# Interface changes in a nanobody designed against a Lachnospiraceae protein

The target is a threonine/serine exporter-like N-terminal domain-containing protein from Lachnospiraceae.

Target sequence: MENEDKKVLDLSMEAGRILLDAGAEIFRVEETIKRIAMAFGIEKCSPFVMSTGIFLTAENEEGEMYASVKHIPIQGAKLHRIAAVNQLSREIVEGKYTIEEAEKKTGRN

Starting nanobody, numbered sequentially along the chain: EVQLVESGGGLVRAGGSLRLSCAASLRFSSSYVYLFGWFRQDPGKEREFVAAITWNGGSTSYPDSVKGRFTISKDNARNAVYLQMNNLKPEDTAVYYCAVIVTRRGTLERSAYWGQGTQVTVSS

Structure prediction before any mutation:
Amino acid sequence: MENEDKKVLDLSMEAGRILLDAGAEIFRVEETIKRIAMAFGIEKCSPFVMSTGIFLTAENEEGEMYASVKHIPIQGAKLHRIAAVNQLSREIVEGKYTIEEAEKKTGRN
Amino acid sequence: EVQLVESGGGLVRAGGSLRLSCAASLRFSSSYVYLFGWFRQDPGKEREFVAAITWNGGSTSYPDSVKGRFTISKDNARNAVYLQMNNLKPEDTAVYYCAVIVTRRGTLERSAYWGQGTQVTVSS
Repeated sequence: MENEDKKVLDLSMEAGRILLDAGAEIFRVEETIKRIAMAFGIEKCSPFVMSTGIFLTAENEEGEMYASVKHIPIQGAKLHRIAAVNQLSREIVEGKYTIEEAEKKTGRN
Repeated sequence: EVQLVESGGGLVRAGGSLRLSCAASLRFSSSYVYLFGWFRQDPGKEREFVAAITWNGGSTSYPDSVKGRFTISKDNARNAVYLQMNNLKPEDTAVYYCAVIVTRRGTLERSAYWGQGTQVTVSS
């Protein structure tokens, strides 16, 4: 797995983690993960989201498989965090950030 | 078609150890990626991720709450996944479930299969 592909998938997982931790619906979390990965060039991404964990399988252009898991402890709904991640997700899909810029924005949440 | 059967649960005192087993009734194929996991659930709560292992590479993942105490492993010959639980605490009390996420290479279609669960009770 190339370092850049891992960064994209880690970003996607982190965005999903923030949404899930903030109480977002599972369907929304899976959709956001896919959209962010797609925006940075990873079209083959299969998230499986549970309320306390995210499982991600992805395939890069070379056919290499990535599989990862993140644990998400539930701390109740935080609507301002959901709104912030949703806005960041829209901006990423619109192409407003490099992967490094997006990483910095998720790291402050 | 995929069946997972957990065993090894029981009652143990705090500080003790327990080993869970998950026997998988499946034929592994290079056309799929298999991600096995252990999960646990208290009554009235949602399932919590405990450990995961990739079947092909053996790469593992744990939440901080169990890291260093729990170890997931696999046995290719027995088609089995294990969870070694050391230094058990009362908060580890739960029903423990084995799961496998089966993902088809190329299309990335996925299916998740769950076992029926095995009770672990840790007394003080």

All structures and changes in binding described here are computed, not measured.

## 1. I101L/R105D

Both changes fall in the binder's CDR3. Ile101 rests against the target's Phe48 and Phe55, while Arg105 hydrogen-bonds to the backbone of target Gly63 and lies along Met65. I101L/R105D seems to hurt predicted binding. The variant cannot be placed reliably on the target. Aspartate may be repelled by the nearby target Glu59, or leucine may fit the aromatic rings less well.

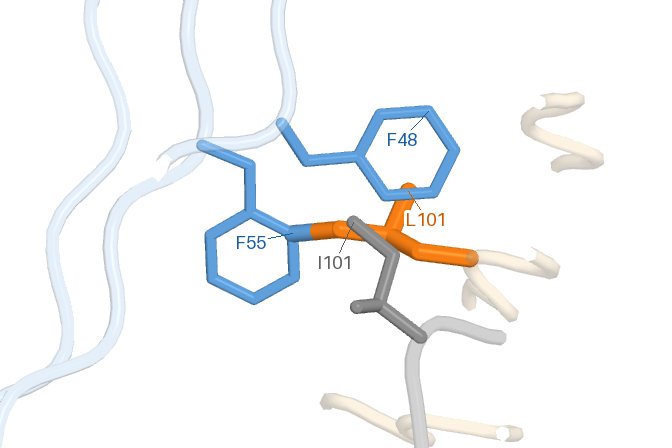
I101L beside target Phe48 and Phe55, with the old side chain in gray, the new one in orange and target residues in blue. The close-ups each come from a single predicted structure, whose polar contacts are dashed; the text follows the consensus of the predictions, so the two can differ.

## 2. R110E

Arg110, in CDR3, forms a salt bridge with the target's Glu30, hydrogen-bonds to the Pro47 backbone and touches Phe48. R110E is predicted to underperform the working design, which is still the starting sequence. No dependable pose emerges, but the charge reversal would plausibly put two repelling carboxylates close together.

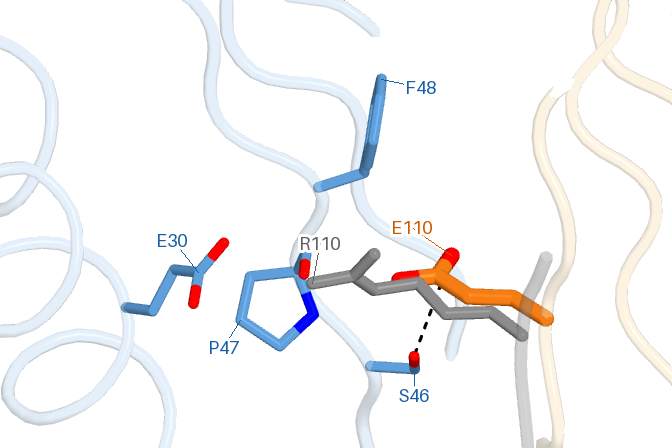
R110E with target Glu30, Ser46, Pro47 and Phe48.

## 3. L35A/L108N

Leu35, in CDR1, touches the target's Phe55 and Val69. Leu108, in CDR3, lies along the target strand from Lys44 to Ser46 and makes a backbone hydrogen bond to Ser46. After L35A/L108N, the predicted affinity is lower, and the binding geometry is uncertain. Both changes remove nonpolar surface, so either could loosen the fit.

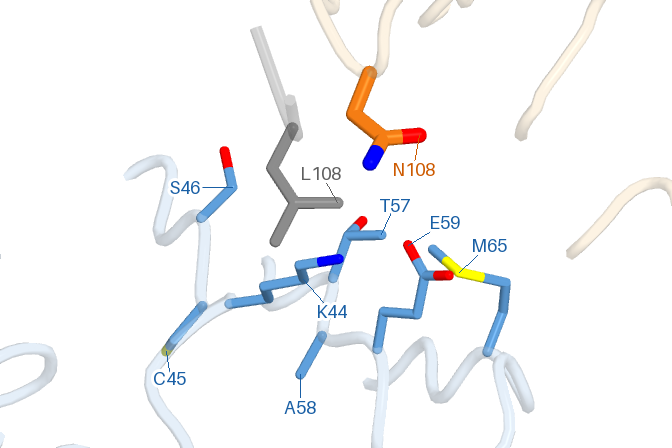
L108N, laid onto the earlier design's pose, near target Lys44, Cys45, Ser46 and Thr57.

## 4. R105I/R110V

This design replaces two CDR3 arginines: Arg105, which meets the target's Gly63 and Met65, and Arg110, which meets its Glu30, Pro47 and Phe48. The pair seems to weaken binding in the model, and the variant has no well-defined position on the target. Neither new side chain can form hydrogen bonds, which may matter at one site or both.

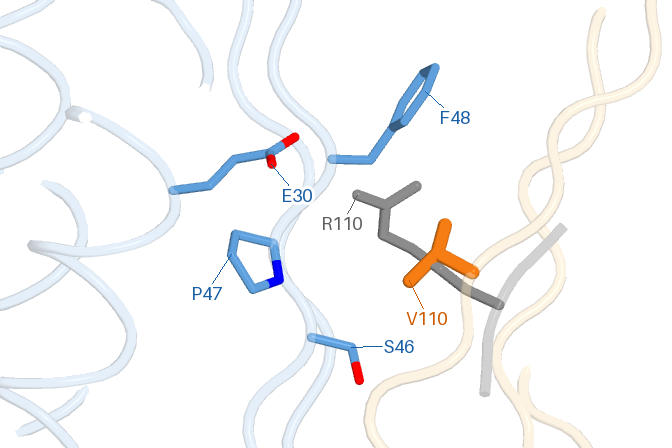
R110V with target Glu30, Ser46, Pro47 and Phe48.

## 5. T54V/L108M

Thr54, in CDR2, sits against the target's Ala67, and Leu108 follows its Lys44, Cys45 and Ser46. T54V/L108M is predicted to outperform the working design and takes its place.

Val54 keeps the Ala67 contact, with a methyl group where the hydroxyl was. Met108 leaves Cys45 but retains Lys44, Ser46 and the backbone hydrogen bond, and it reaches target Thr57 and Ala58 on the neighboring strand. Binder Arg105 also gains a salt bridge with target Glu59. A better nonpolar match at 54 and a longer reach at 108 could each contribute.

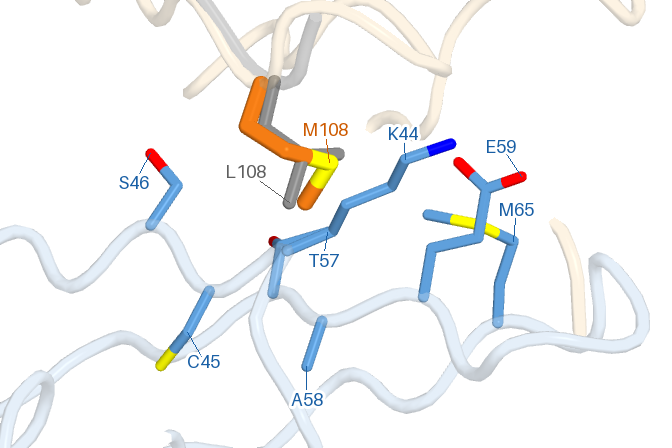
L108M among target Lys44, Cys45, Ser46, Thr57 and Ala58.

## 6. L35E/R105S

The binder's Leu35 touches target Phe55 and Val69, and its Arg105 engages target Glu59, Gly63 and Met65. After L35E/R105S, the computed affinity is far lower. The complex is too uncertain to assign contacts. Burying a charge against nonpolar residues is probably costly, and serine is too short to replace the arginine's interactions.

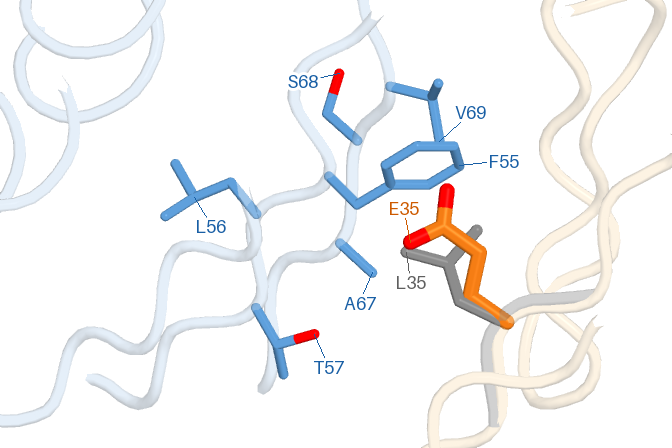
L35E, laid onto the earlier design's pose, near target Phe55, Ala67 and Val69.

## 7. G106N/M108Y

Gly106, in CDR3, makes a backbone hydrogen bond to the target's Glu59. Nearby Met108 spans the target's Lys44, Ser46, Thr57 and Ala58. G106N/M108Y seems to hurt predicted binding badly, leaving no trustworthy pose. The loop may need glycine's backbone freedom, or a rigid tyrosine ring may not fit where methionine bends.

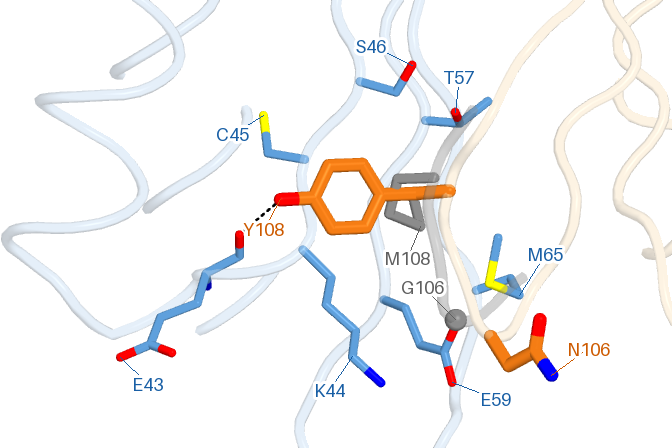
M108Y and G106N with target Lys44, Ser46, Thr57 and Glu59.

## 8. V54P/R105A

The binder's Val54 contacts target Ala67, while Arg105 reaches target Glu59, Gly63 and Met65. V54P/R105A is predicted to fall far short of the working design, and its placement is unresolved. Proline could distort the CDR2 backbone, and alanine removes nearly all of the arginine side chain.

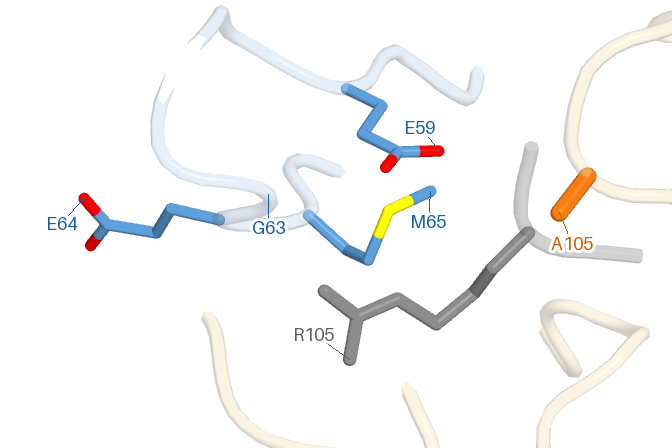
R105A with target Glu59, Gly63, Glu64 and Met65.

## 9. L35V

This change shortens the binder's Leu35, which touches target Phe55 and Val69. After L35V, the predicted affinity is about the same, and the working design keeps leucine. Val35 holds on to Phe55 but no longer reaches Val69. That second contact therefore appears dispensable for a nonpolar residue at this position.

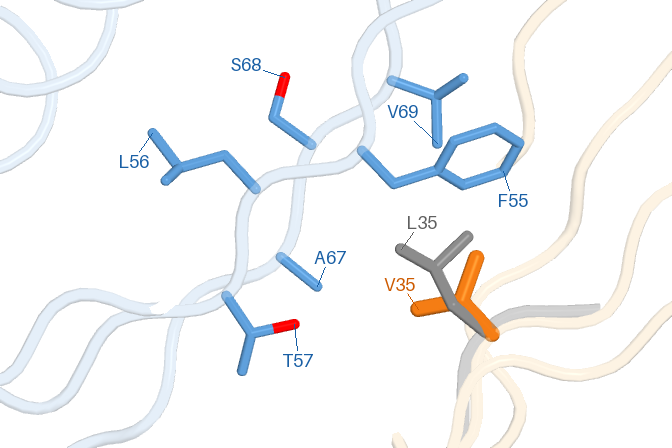
L35V with target Phe55, Ala67 and Val69.

## 10. I101Y/R105K

The binder's Ile101 meets target Phe48 and Phe55, and Arg105 meets target Glu59, Gly63 and Met65. I101Y/R105K seems to impair binding in the model.

Tyr101 still touches both phenylalanines. Lys105 stays against Met65 but loses the Glu59 salt bridge and the Gly63 hydrogen bond. A positive charge alone may not substitute for arginine's longer reach and broad hydrogen-bonding tip, although the bulkier tyrosine could also be responsible.

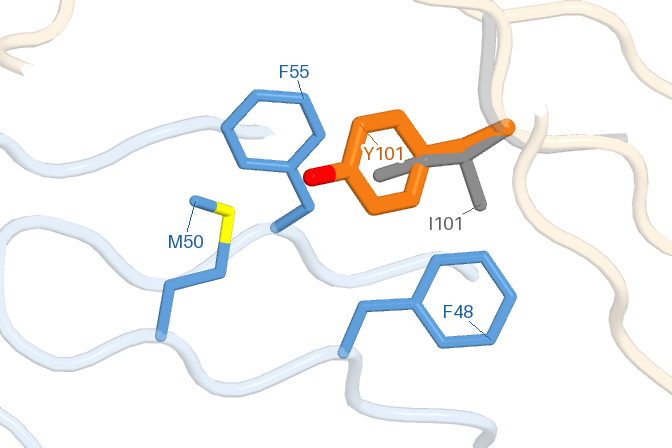
I101Y with target Phe48, Met50 and Phe55.

## 11. S61F

Ser61, in CDR2, only grazes the target's Val69 in the working design. S61F is predicted to outperform that design and is carried forward.

Phe61 lies against target Ser68 and Val69, while binder Ala52 loses its contact with Val69. With only one residue changed, the gain belongs to the phenylalanine. Its ring probably covers a stretch of strand that serine leaves largely exposed.

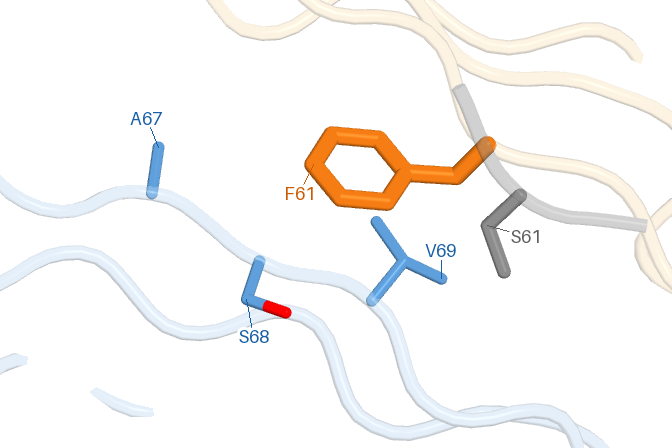
S61F with target Ala67, Ser68 and Val69.

## 12. L35I/R110Q

The binder's Leu35 contacts target Phe55 and Val69. Arg110 has its salt bridge to target Glu30, along with contacts to Pro47 and Phe48. After L35I/R110Q, the predicted affinity is higher, and both changes enter the working design.

Ile35 keeps Phe55 and trades Val69 for Ala67. Gln110 gives up the arginine's partners, instead resting on target Ser46 and hydrogen-bonding to its backbone. The gain cannot be divided between the changes, but the Glu30 salt bridge is evidently not required in the model. The earlier R110E result thus points more toward repulsion than toward loss of that bridge.

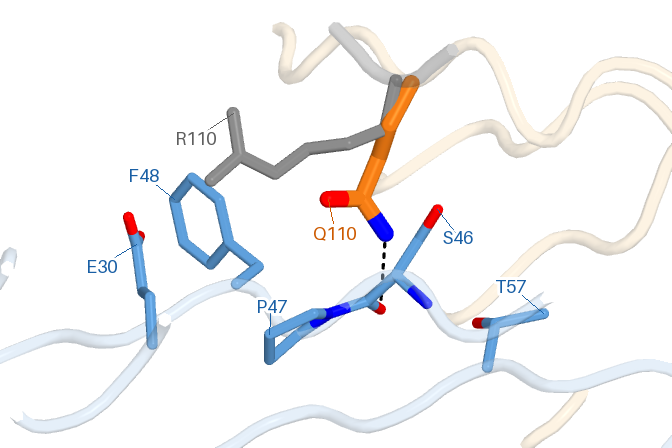
R110Q with target Glu30, Ser46, Pro47 and Phe48.

## 13. V54D/F61T

In CDR2, Val54 touches the target's Ala67, and Phe61 covers its Ser68 and Val69. V54D/F61T seems to reduce predicted binding sharply.

Asp54 remains against Ala67. Thr61 touches Val69 and hydrogen-bonds to its backbone but does not reach Ser68. Binder Phe49 gains a contact with target Thr52, and binder Ala52 returns to Val69. These additions apparently cannot offset a charge beside a nonpolar residue, the loss of the ring, or both.

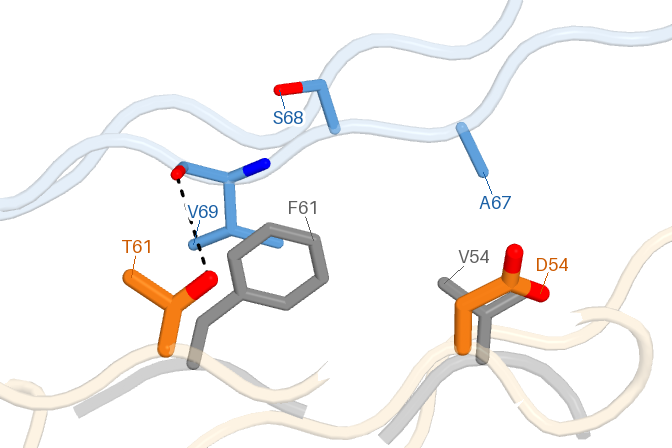
F61T and V54D with target Ala67, Ser68 and Val69.

## 14. I101E/G106D

The binder's Ile101 rests on target Phe48 and Phe55, and Gly106 hydrogen-bonds through its backbone to target Glu59. I101E/G106D is predicted to underperform the working design by a wide margin.

Glu101 touches both rings and target Met50, placing a carboxylate in nonpolar surroundings that probably suit it poorly. Asp106 loses the Glu59 bond and only brushes target Lys44. The binder's framework also loses ground: Glu46 and Arg47 give up hydrogen bonds to the target's Ser51–Thr52 loop, and Phe49 leaves target Phe55. Gains elsewhere, including a re-formed salt bridge from binder Arg105 to target Glu59, do not appear to compensate.

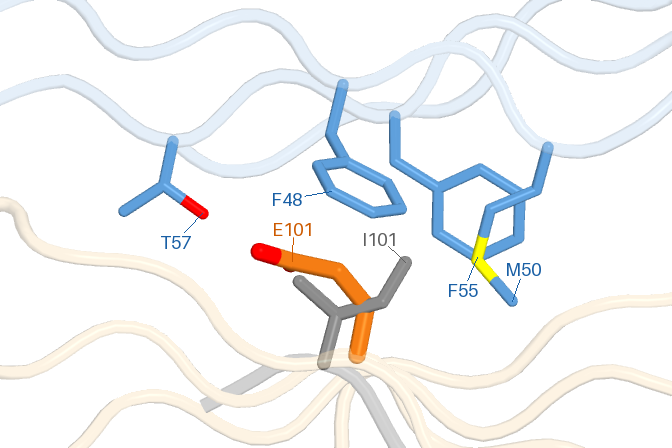
I101E with target Phe48, Met50, Phe55 and Thr57.

## 15. F61S/M108L

This design restores two starting residues. The binder's Phe61 covers target Ser68 and Val69, and Met108 spans target Lys44, Ser46, Thr57 and Ala58. After F61S/M108L, the expected affinity is much lower.

Ser61 touches Val69 and hydrogen-bonds to its backbone but loses Ser68. Leu108 returns to the Lys44–Ser46 stretch and lets go of Thr57 and Ala58. Binder Gly106 and Gln110 add hydrogen bonds to target Lys44 and Ser46, respectively. The result agrees with design 11 and suggests that nonpolar coverage outweighs these bonds, although the share due to position 108 is unknown.

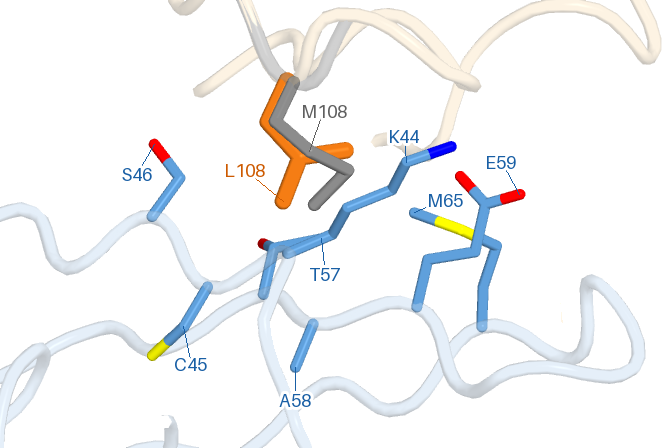
M108L among target Lys44, Cys45, Ser46, Thr57 and Ala58.

## 16. R105W/Q110W

The binder's Arg105 bonds to the backbone of target Gly63 and lies along Met65, while Gln110 touches target Ser46 and bonds to its backbone. R105W/Q110W seems to damage predicted binding severely, and no reliable complex is obtained. The large, rigid rings may crowd the interface or fail to reproduce the hydrogen bonds of the flexible side chains they replace.

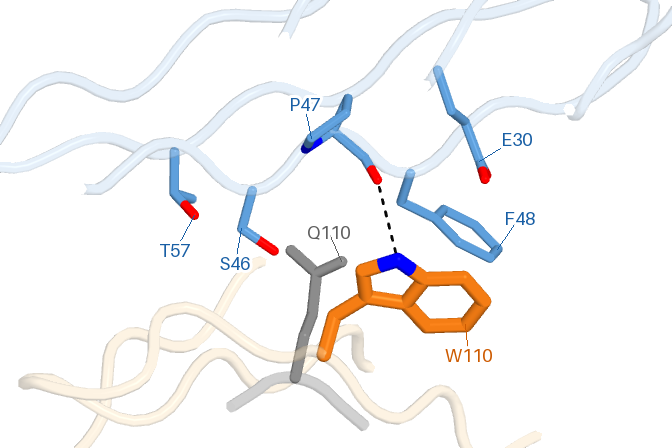
Q110W with target Glu30, Ser46, Pro47 and Phe48.

## Final design

The best design is the one from design 12, carrying L35I/T54V/S61F/L108M/R110Q. It is predicted to bind far better than the starting nanobody, and its interface is modelled with confidence.

Final sequence: EVQLVESGGGLVRAGGSLRLSCAASLRFSSSYVYIFGWFRQDPGKEREFVAAIVWNGGSTFYPDSVKGRFTISKDNARNAVYLQMNNLKPEDTAVYYCAVIVTRRGTMEQSAYWGQGTQVTVSS

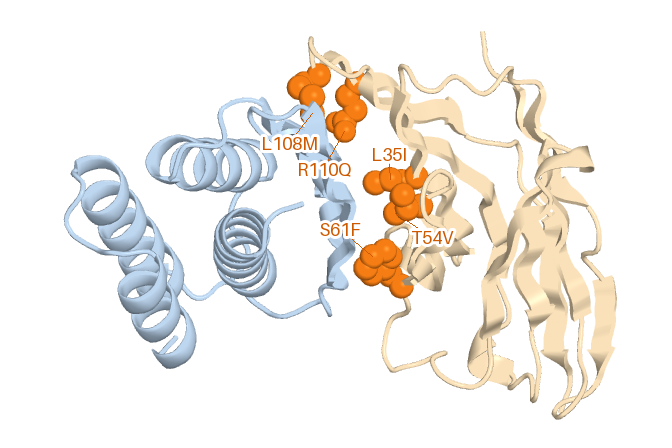
The final complex, with the target in pale blue, the binder in pale orange and side chains that differ from the start as orange spheres.

## What the predictions favor

The predictions favor nonpolar coverage of the target's strands. Binder position 61 benefits from phenylalanine over target Ser68 and Val69, the only gain traced to a single change. Position 35 accepts leucine, valine or isoleucine against target Phe55. The best design also has Val54 against target Ala67, Ile101 against Phe48 and Phe55, and a flexible Met108 reaching from Lys44 and Ser46 to Thr57 and Ala58.

The polar CDR3 contacts favor Arg105 near target Glu59, Gly63 and Met65, Gly106 beside Glu59, and arginine or glutamine at 110 near the Ser46–Phe48 stretch. Every design that replaces Arg105 or Gly106 is predicted to bind worse, though each carries a second change. The binder's framework residues Phe39, Phe49, Pro63 and Trp114 together cover target Met50, Phe55, Val69 and His71, while Glu46, Arg47 and Phe49 bond to the target's Ser51–Thr52 loop. None of these framework positions is varied, so their importance is inferred from contacts alone.

The clearest feature to avoid is an acidic residue at binder position 110, near target Glu30. Paired changes also argue against acids at 35, 54, 101, 105 and 106, proline at 54, a small polar residue at 61, and bulky rings at 101, 105, 108 and 110.